The target is an actinomycete protein annotated as "ATP-binding region, ATPase domain protein".

Target sequence: MSADFELRCTISPDLGYIRGLLSIHGRHHGLSGERLEDLLVAVNEAVTNVLDHGGRAGLVIARAHERGITVEVLDSGGGLTAEHLKAAHVDPTGKSGFGLWVIQHLCDQVTLEQTDRGSVLSLHFHHRPDAVDSQERRTTGKSGPRRATP

Starting nanobody, numbered sequentially along the chain: DVQLVESGGGLVQPGGSLRLSCAASGFTISTYTMSWFRQAPGKEREFIGAIYPGGDAEYYAVSEKGRFTISRDNSKNTLYLQMNSLRPEDTAVYYCAARESLFGYRSEENMDYWGQGTLVTVSS

A model of the two together, with the target as the first chain:
């Protein structure tokens, strides 16, 4: 089954555009409230890192899958290393480390891959229904559980 | 007065490529979410993907993310679907659609405009 969904967005200084699309994508695939805000903040920090400290060019790829949502942030300039992530985790008060600390704090998992095209920082948000949503939906899949949409 | 006209379909061998075009008239595609769908014989119409207003973001529902690419040329008011490494299961009528909203881009009933479709046959 070809059930995976993917949003691709070119990194640009228009963070509002990226944030708007991710909000729609996240809600469509079951993220809301605090978890959605966590995703948006973490991606904001990752994109800002590309613009301010990386190659100033890259791509955001958000994928919804059975286990949750994964956001890959490609920095075409490269240079981010596992040591940078480890250092930021230990000393979040360093000027260059706070954003990376935030990312690691908000995500269920953070992974890093070096590629020929640059560094890929992967932000993992595991699929976890809100306790309120679980009560309302009851996991039964009852036809017609209704949510007000904005 | 509004039209979406798909073209570029035809017979192609497995492993081949096609580029579909969807020419729009009567409205400006740059402010619309533009989508591609397909319908194989005997199957439900399937959402392939969309390109959002602004031109720098695409959304794909089909897992063949390396084979299909959506793009547009706002100066020609035309939407494109590049299909590579085609397989017999890609045989379908391909439709473009338009919606002036970021919401509902995946639902057939929410589209403002539809094209008539273009047939792609992948056979050997």
């Amino acid at each position: 089954m070809s059930a995976d969904f993917e949003l691709r967005c070119t990194i640009s200084p228009d963070l509002g555009y990226i944030r708007g699309l991710l909000s729609i994508h996240g809600r469509h695939h079951g993220l809301s409230g605090e978890r959605l805000e966590d995703l948006l903040v973490a991606v904001n920090e990752a994109v800002t890192n590309v613009l301010d400290h990386g190659g100033r060019a890259g791509l955001v790829i958000a994928r919804a899958h059975e286990r949750g949502i994964t956001v890959e942030v490609l920095d075409s300039g490269g240079g981010l290393t596992a040591e940078h992530l480890k250092a930021a985790h230990v000393d979040p008060t360093g000027k260059s480390g706070f954003g990376l600390w935030v990312i690691q704090h908000l995500c269920d998992q953070v992974t890093l891959e070096q590629t020929d095209r640059g560094s890929v920082l992967s932000l993992h948000f595991h699929h976890r229904p809100d306790a309120v949503d679980s009560q309302e939906r009851r996991t039964t899949g009852k036809s017609g559980p209704r949510r007000a949409t904005p | 007065d509004v039209q979406l006209v798909e073209s570029g379909g035809g017979l192609v061998q497995p492993g081949g490529s096609l580029r579909l075009s969807c020419a729009a008239s009567g409205f400006t595609i740059s402010t619309y979410t533009m989508s591609w769908f397909r319908q194989a014989p005997g199957k439900e119409r399937e959402f392939i993907g969309a390109i959002y207003p602004g031109g720098d973001a695409e959304y794909y529902a089909v897992s063949e993310k390396g084979r299909f690419t959506i793009s547009r040329d706002n100066s020609k008011n035309t939407l494109y679907l590049q299909m590579n490494s085609l397989r017999p299961e890609d045989t379908a009528v391909y439709y473009c659609a338009a919606r002036e909203s970021l919401f509902g881009y995946r639902s057939e009933e929410n589209m403002d405009y539809w094209g008539q479709g273009t047939l792609v046959t992948v056979s050997s």

All structures here are computed, and each effect on binding is a judgment drawn from a model's assessment of the interface, with nothing measured.

## Candidate 1: G54V

G54V puts a branched side chain on a CDR2 glycine that only grazes target Y17. Predicted affinity falls relative to the starting design, which remains the parent. The variant cannot be placed reliably on the target, but valine may crowd Y17 or resist a backbone shape that glycine allows.

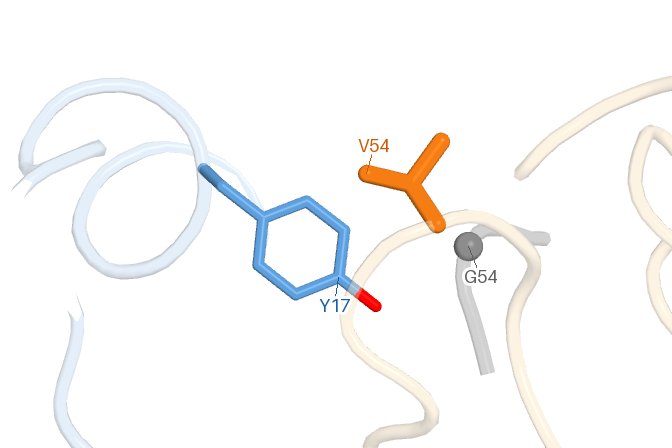
G54V near target Y17, with the old side chain in gray, the new one in orange and target residues in blue. The close-ups each come from a single predicted structure, whose polar contacts are dashed; some don't hold up in repeat predictions, and the text doesn't count them.

## Candidate 2: Y52F

Y52F removes the hydroxyl from a CDR2 tyrosine that rests against target L7 and L21. The substitution is expected to hurt and is dropped. No dependable binding geometry emerges. Since the ring is retained, the result suggests a role for the hydroxyl that the leucine contacts do not explain.

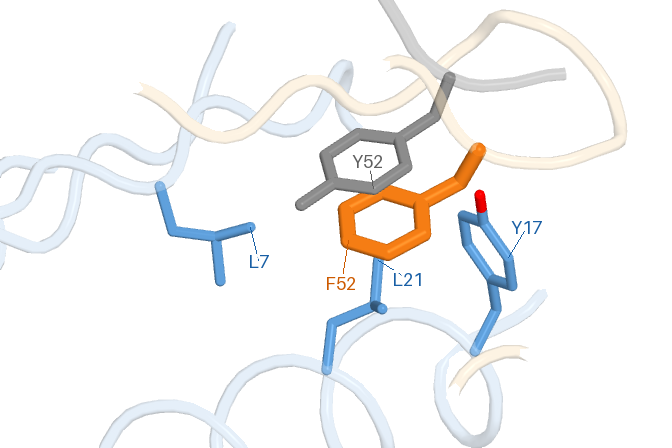
Y52F with target L7, Y17 and L21.

## Candidate 3: G55A

G55A adds a methyl group to the next CDR2 glycine, which also brushes target Y17. Predicted binding is reduced, and glycine stays. The variant's placement is uncertain, though a penalty for so small an addition suggests that the loop needs glycine's backbone freedom.

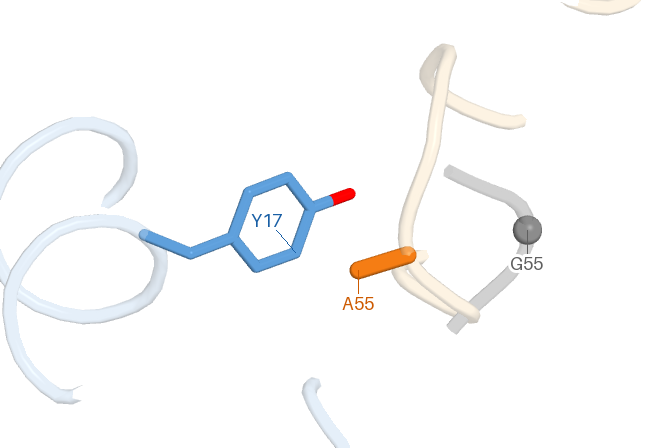
G55A overlaid on the parent's pose, beside target Y17.

## Candidate 4: Y59F

Y59F takes the hydroxyl off a CDR2 tyrosine that lies against target F5, E6, L7 and H25 and hydrogen bonds to H29. Predicted affinity falls sharply, so the parent stands. The model finds no convincing arrangement for the complex. Phenylalanine cannot supply the hydrogen bond to H29, which is the likeliest cause.

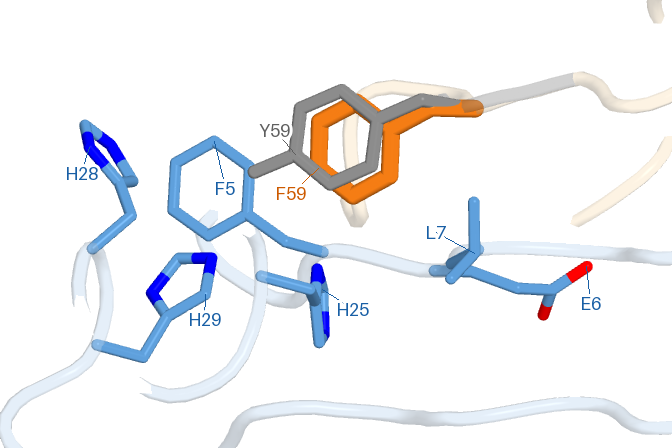
Y59F overlaid on the parent's pose, among target F5, E6, L7, H25, H28 and H29.

## Candidate 5: S107G

S107G removes the side chain of a CDR3 serine with no consistent target contact. Predicted binding is improved, and this candidate becomes the parent. Glycine makes no lasting contact either, so the contacts do not explain the gain. It may let CDR3 adopt a more suitable conformation.

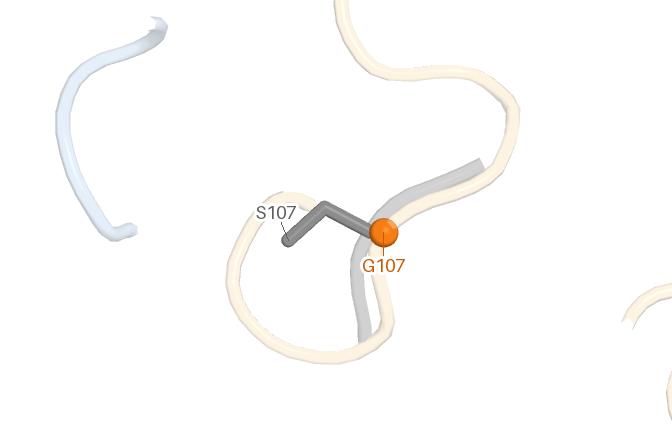
S107G, with the old binder overlaid on the new pose and no target residue near enough to draw.

## Candidate 6: G54V

G54V is now made in the parent carrying S107G, again replacing the CDR2 glycine that skims target Y17. It is predicted to be very harmful and is not kept. The bound position is again unresolved. Valine is disfavored in both backgrounds, which points to a local problem in CDR2.

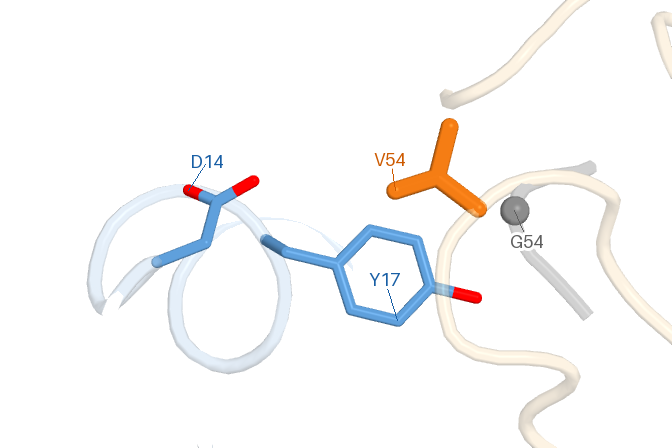
G54V with target D14 and Y17.

## Candidate 7: Y105F

Y105F removes the hydroxyl from a CDR3 tyrosine that both leans on target H25 and hydrogen bonds to it. Predicted affinity falls, and tyrosine is retained. The modelled complex is too uncertain to assign new contacts, but losing a polar link to the target helix is a plausible cause.

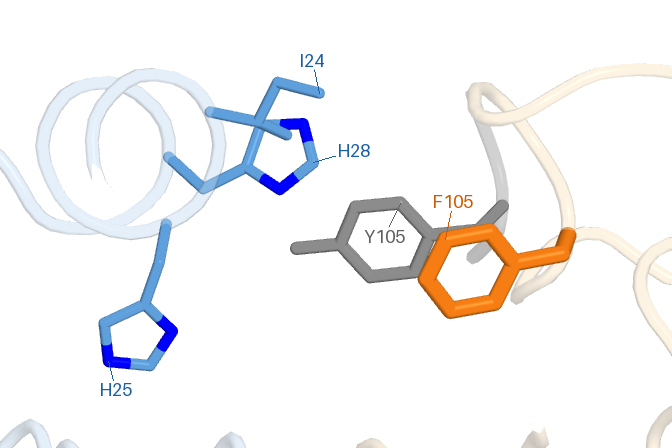
Y105F with target I24, H25 and H28.

## Candidate 8: A57I

A57I enlarges a CDR2 alanine tucked against target C9 and Y17. It is expected to hurt a great deal, leaving the parent in place. The variant settles into no trustworthy orientation. The space between the target's strand and helix probably suits a methyl group better than a bulky, branched side chain.

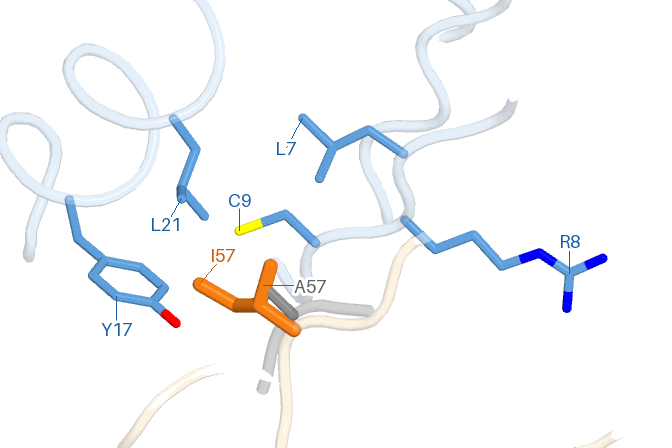
A57I overlaid on the parent's pose, with target L7, R8, C9, Y17 and L21.

## Candidate 9: R99L

R99L exchanges a charged CDR3 residue, which has no persistent target contact, for a hydrophobic one. Predicted affinity rises, and R99L joins S107G in the parent.

Leucine also lacks a regular partner on the target, but contacts change elsewhere. Binder A57 gains a backbone hydrogen bond to target Y17, and binder Y105 comes to lie against target H28. The backbone bond from binder D56 to target T10 is lost, as is the hydrogen bond from Y105 to target H25. The benefit seems indirect, perhaps arising from how CDR3 folds against the nanobody.

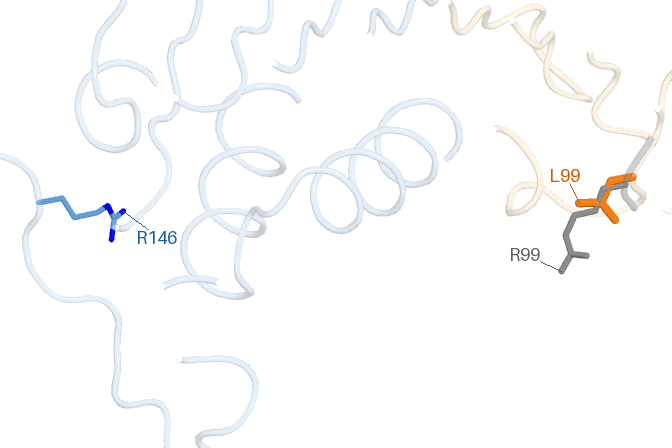
R99L with target R146.

## Candidate 10: G54D

G54D introduces a negative charge at the CDR2 glycine that lightly touches target Y17. Predicted binding is greatly reduced, and the substitution is discarded. There is no reliable model of the new contacts. With both hydrophobic valine and charged aspartate disfavored, the constraint is more likely space or backbone geometry than polarity.

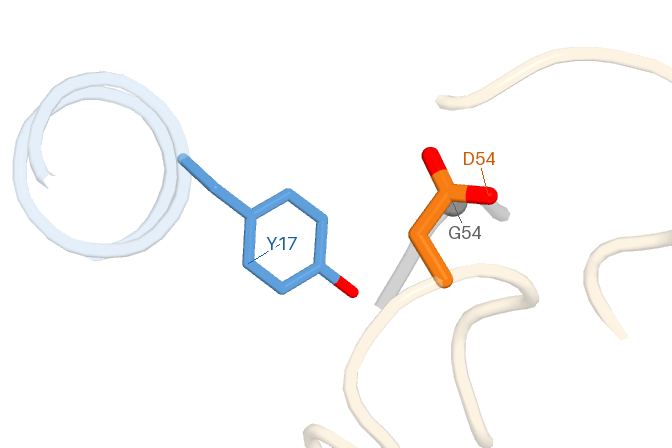
G54D beside target Y17.

## Candidate 11: Y105F

Y105F is repeated in the parent carrying R99L, where this CDR3 tyrosine lies across target I24, H25 and H28 and hydrogen bonds to H28. Predicted affinity falls steeply, so tyrosine stays.

Phenylalanine keeps no stable contact with the target, and the binder shifts. Binder Y52 loses a hydrogen bond to target H25 and gains contact with L7. Binder A57 loses its backbone bond to target Y17, while binder D56 regains its bond to target T10. The Y105 hydroxyl has a different histidine partner in each parent tested, and in both it appears to anchor CDR3 to the helix.

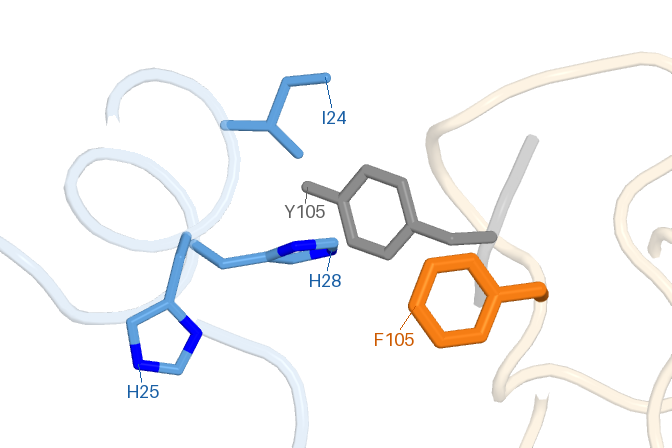
Y105F alongside target I24, H25 and H28.

## Candidate 12: R106P

R106P replaces a CDR3 arginine that rests on target H28 and hydrogen bonds to it. The substitution is predicted to be helpful and is carried forward with R99L and S107G. Proline sits against target H25 instead, and a backbone hydrogen bond from binder G55 to target Y17 disappears. A compact ring that stiffens the loop next to binder Y105 may be worth more than the lost bonds.

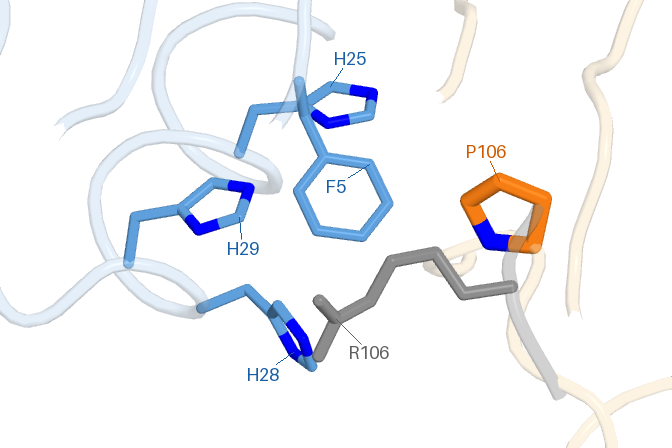
R106P with target F5, H25, H28 and H29.

## Candidate 13: E58D

E58D shortens an acidic CDR2 residue whose backbone hydrogen bonds to the backbone of target R8. Predicted binding is essentially unchanged, and the parent keeps glutamate. Aspartate makes the same bond, and because only main-chain atoms are involved, side-chain length probably matters little.

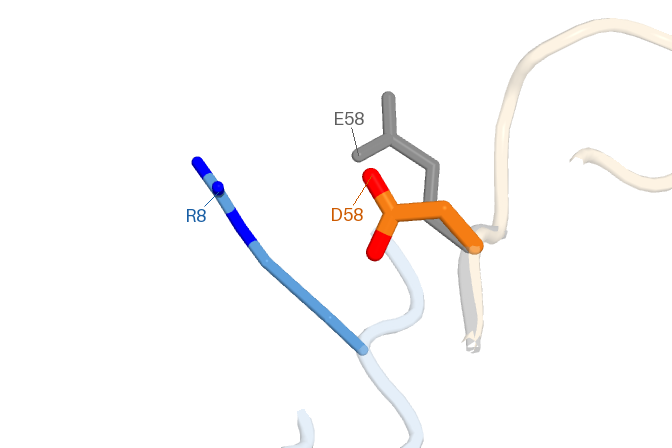
E58D beside target R8.

## Candidate 14: Y59N

Y59N substitutes a small amide for the CDR2 ring that spans target F5, E6, L7 and H25 and offers its hydroxyl to H29. The change is expected to hurt severely and is left out.

Asparagine makes only glancing contact with F5, E6 and L7. Binder Y52 also loses its hydrogen bond to target H25, and binder A61 loses contact with target F5. Taken with Y59F, this suggests that neither a ring nor a polar group is enough alone: tyrosine both fills the space and reaches H29.

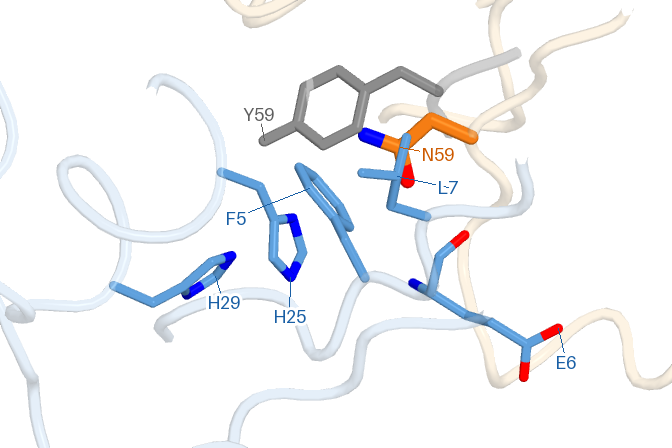
Y59N among target F5, E6, L7, H25 and H29.

## Candidate 15: E58Y

E58Y puts a large, neutral aromatic residue at the CDR2 position that pairs with the backbone of target R8. It is predicted to be harmless but no real help, and is not adopted. The backbone bond persists. As glutamate, aspartate and tyrosine fare about equally, this side chain seems to contribute little to the interface.

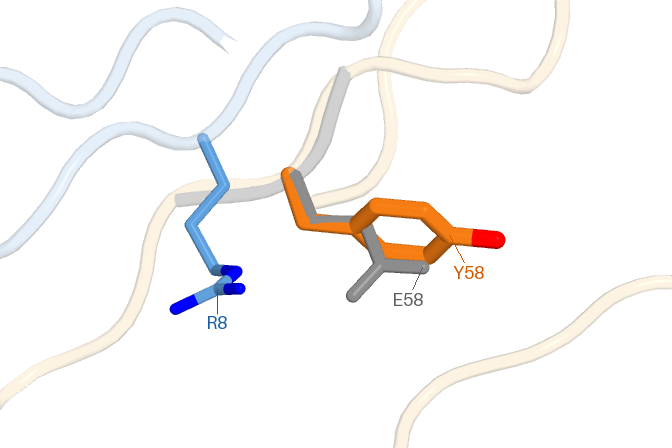
E58Y beside target R8.

## Candidate 16: A57M

A57M places a long, flexible side chain where the CDR2 alanine meets target C9 and Y17. Predicted affinity falls markedly, and alanine is kept. Methionine preserves both contacts and also reaches target L21, so the contacts alone do not explain the loss. Since isoleucine is also strongly disfavored, extra bulk may strain the close fit of CDR2 against the target.

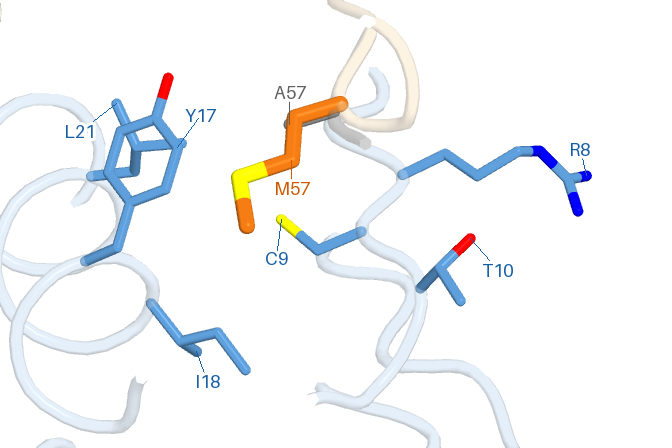
A57M with target R8, C9, T10, Y17, I18 and L21.

## The best design and what the target favors

Candidate 12 ranks highest, combining R99L, R106P and S107G, all in CDR3. Its predicted binding is greatly improved over the starting design, and its interface is modelled with confidence.

Final sequence: DVQLVESGGGLVQPGGSLRLSCAASGFTISTYTMSWFRQAPGKEREFIGAIYPGGDAEYYAVSEKGRFTISRDNSKNTLYLQMNSLRPEDTAVYYCAALESLFGYPGEENMDYWGQGTLVTVSS

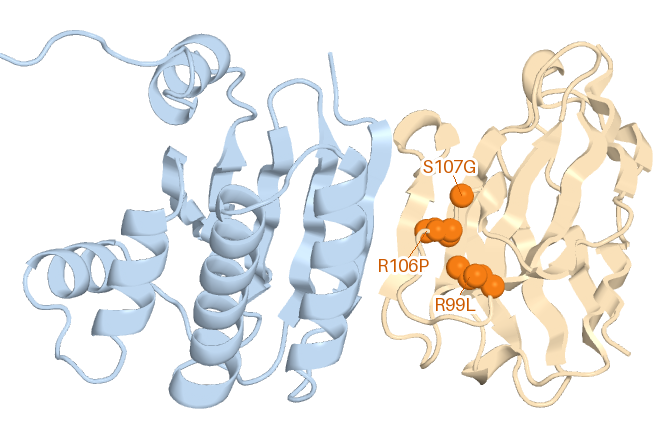
The whole final complex, with the target in pale blue, the binder in pale orange and the side chains that differ from the start as orange spheres.

The predictions favor a binder that pairs with the target's N-terminal strand and covers the neighboring helix. Binder D56, E58, Y60 and V62 form backbone hydrogen bonds with target T10, R8, E6 and D4, respectively. Of these, only position 58 is varied, and it accepts both alternatives. The binder's framework adds F47, A61 and V62 around target F5, and a salt bridge from K65 to target E6. In CDR3, L102 meets target Y17, and F103 covers target G20 and I24. No substitution tests these supporting contacts.

Facing the target's histidines, the predictions favor tyrosine, which offers both a broad ring and a hydrogen-bonding tip. Binder Y52 bonds to target H25, Y59 to H29 and Y105 to H28, and phenylalanine reduces predicted binding at each position. Near target Y17, small residues are preferred: glycine at binder positions 54 and 55, and alanine at 57. CDR3 does better with proline at 106 against target H25, and with leucine at 99 and glycine at 107, which probably act through loop shape.

The changes to avoid, on these predictions, are removing the hydroxyl at binder position 52, 59 or 105, shrinking Y59, and adding bulk at 54, 55 or 57, even when the larger side chain touches more of the target.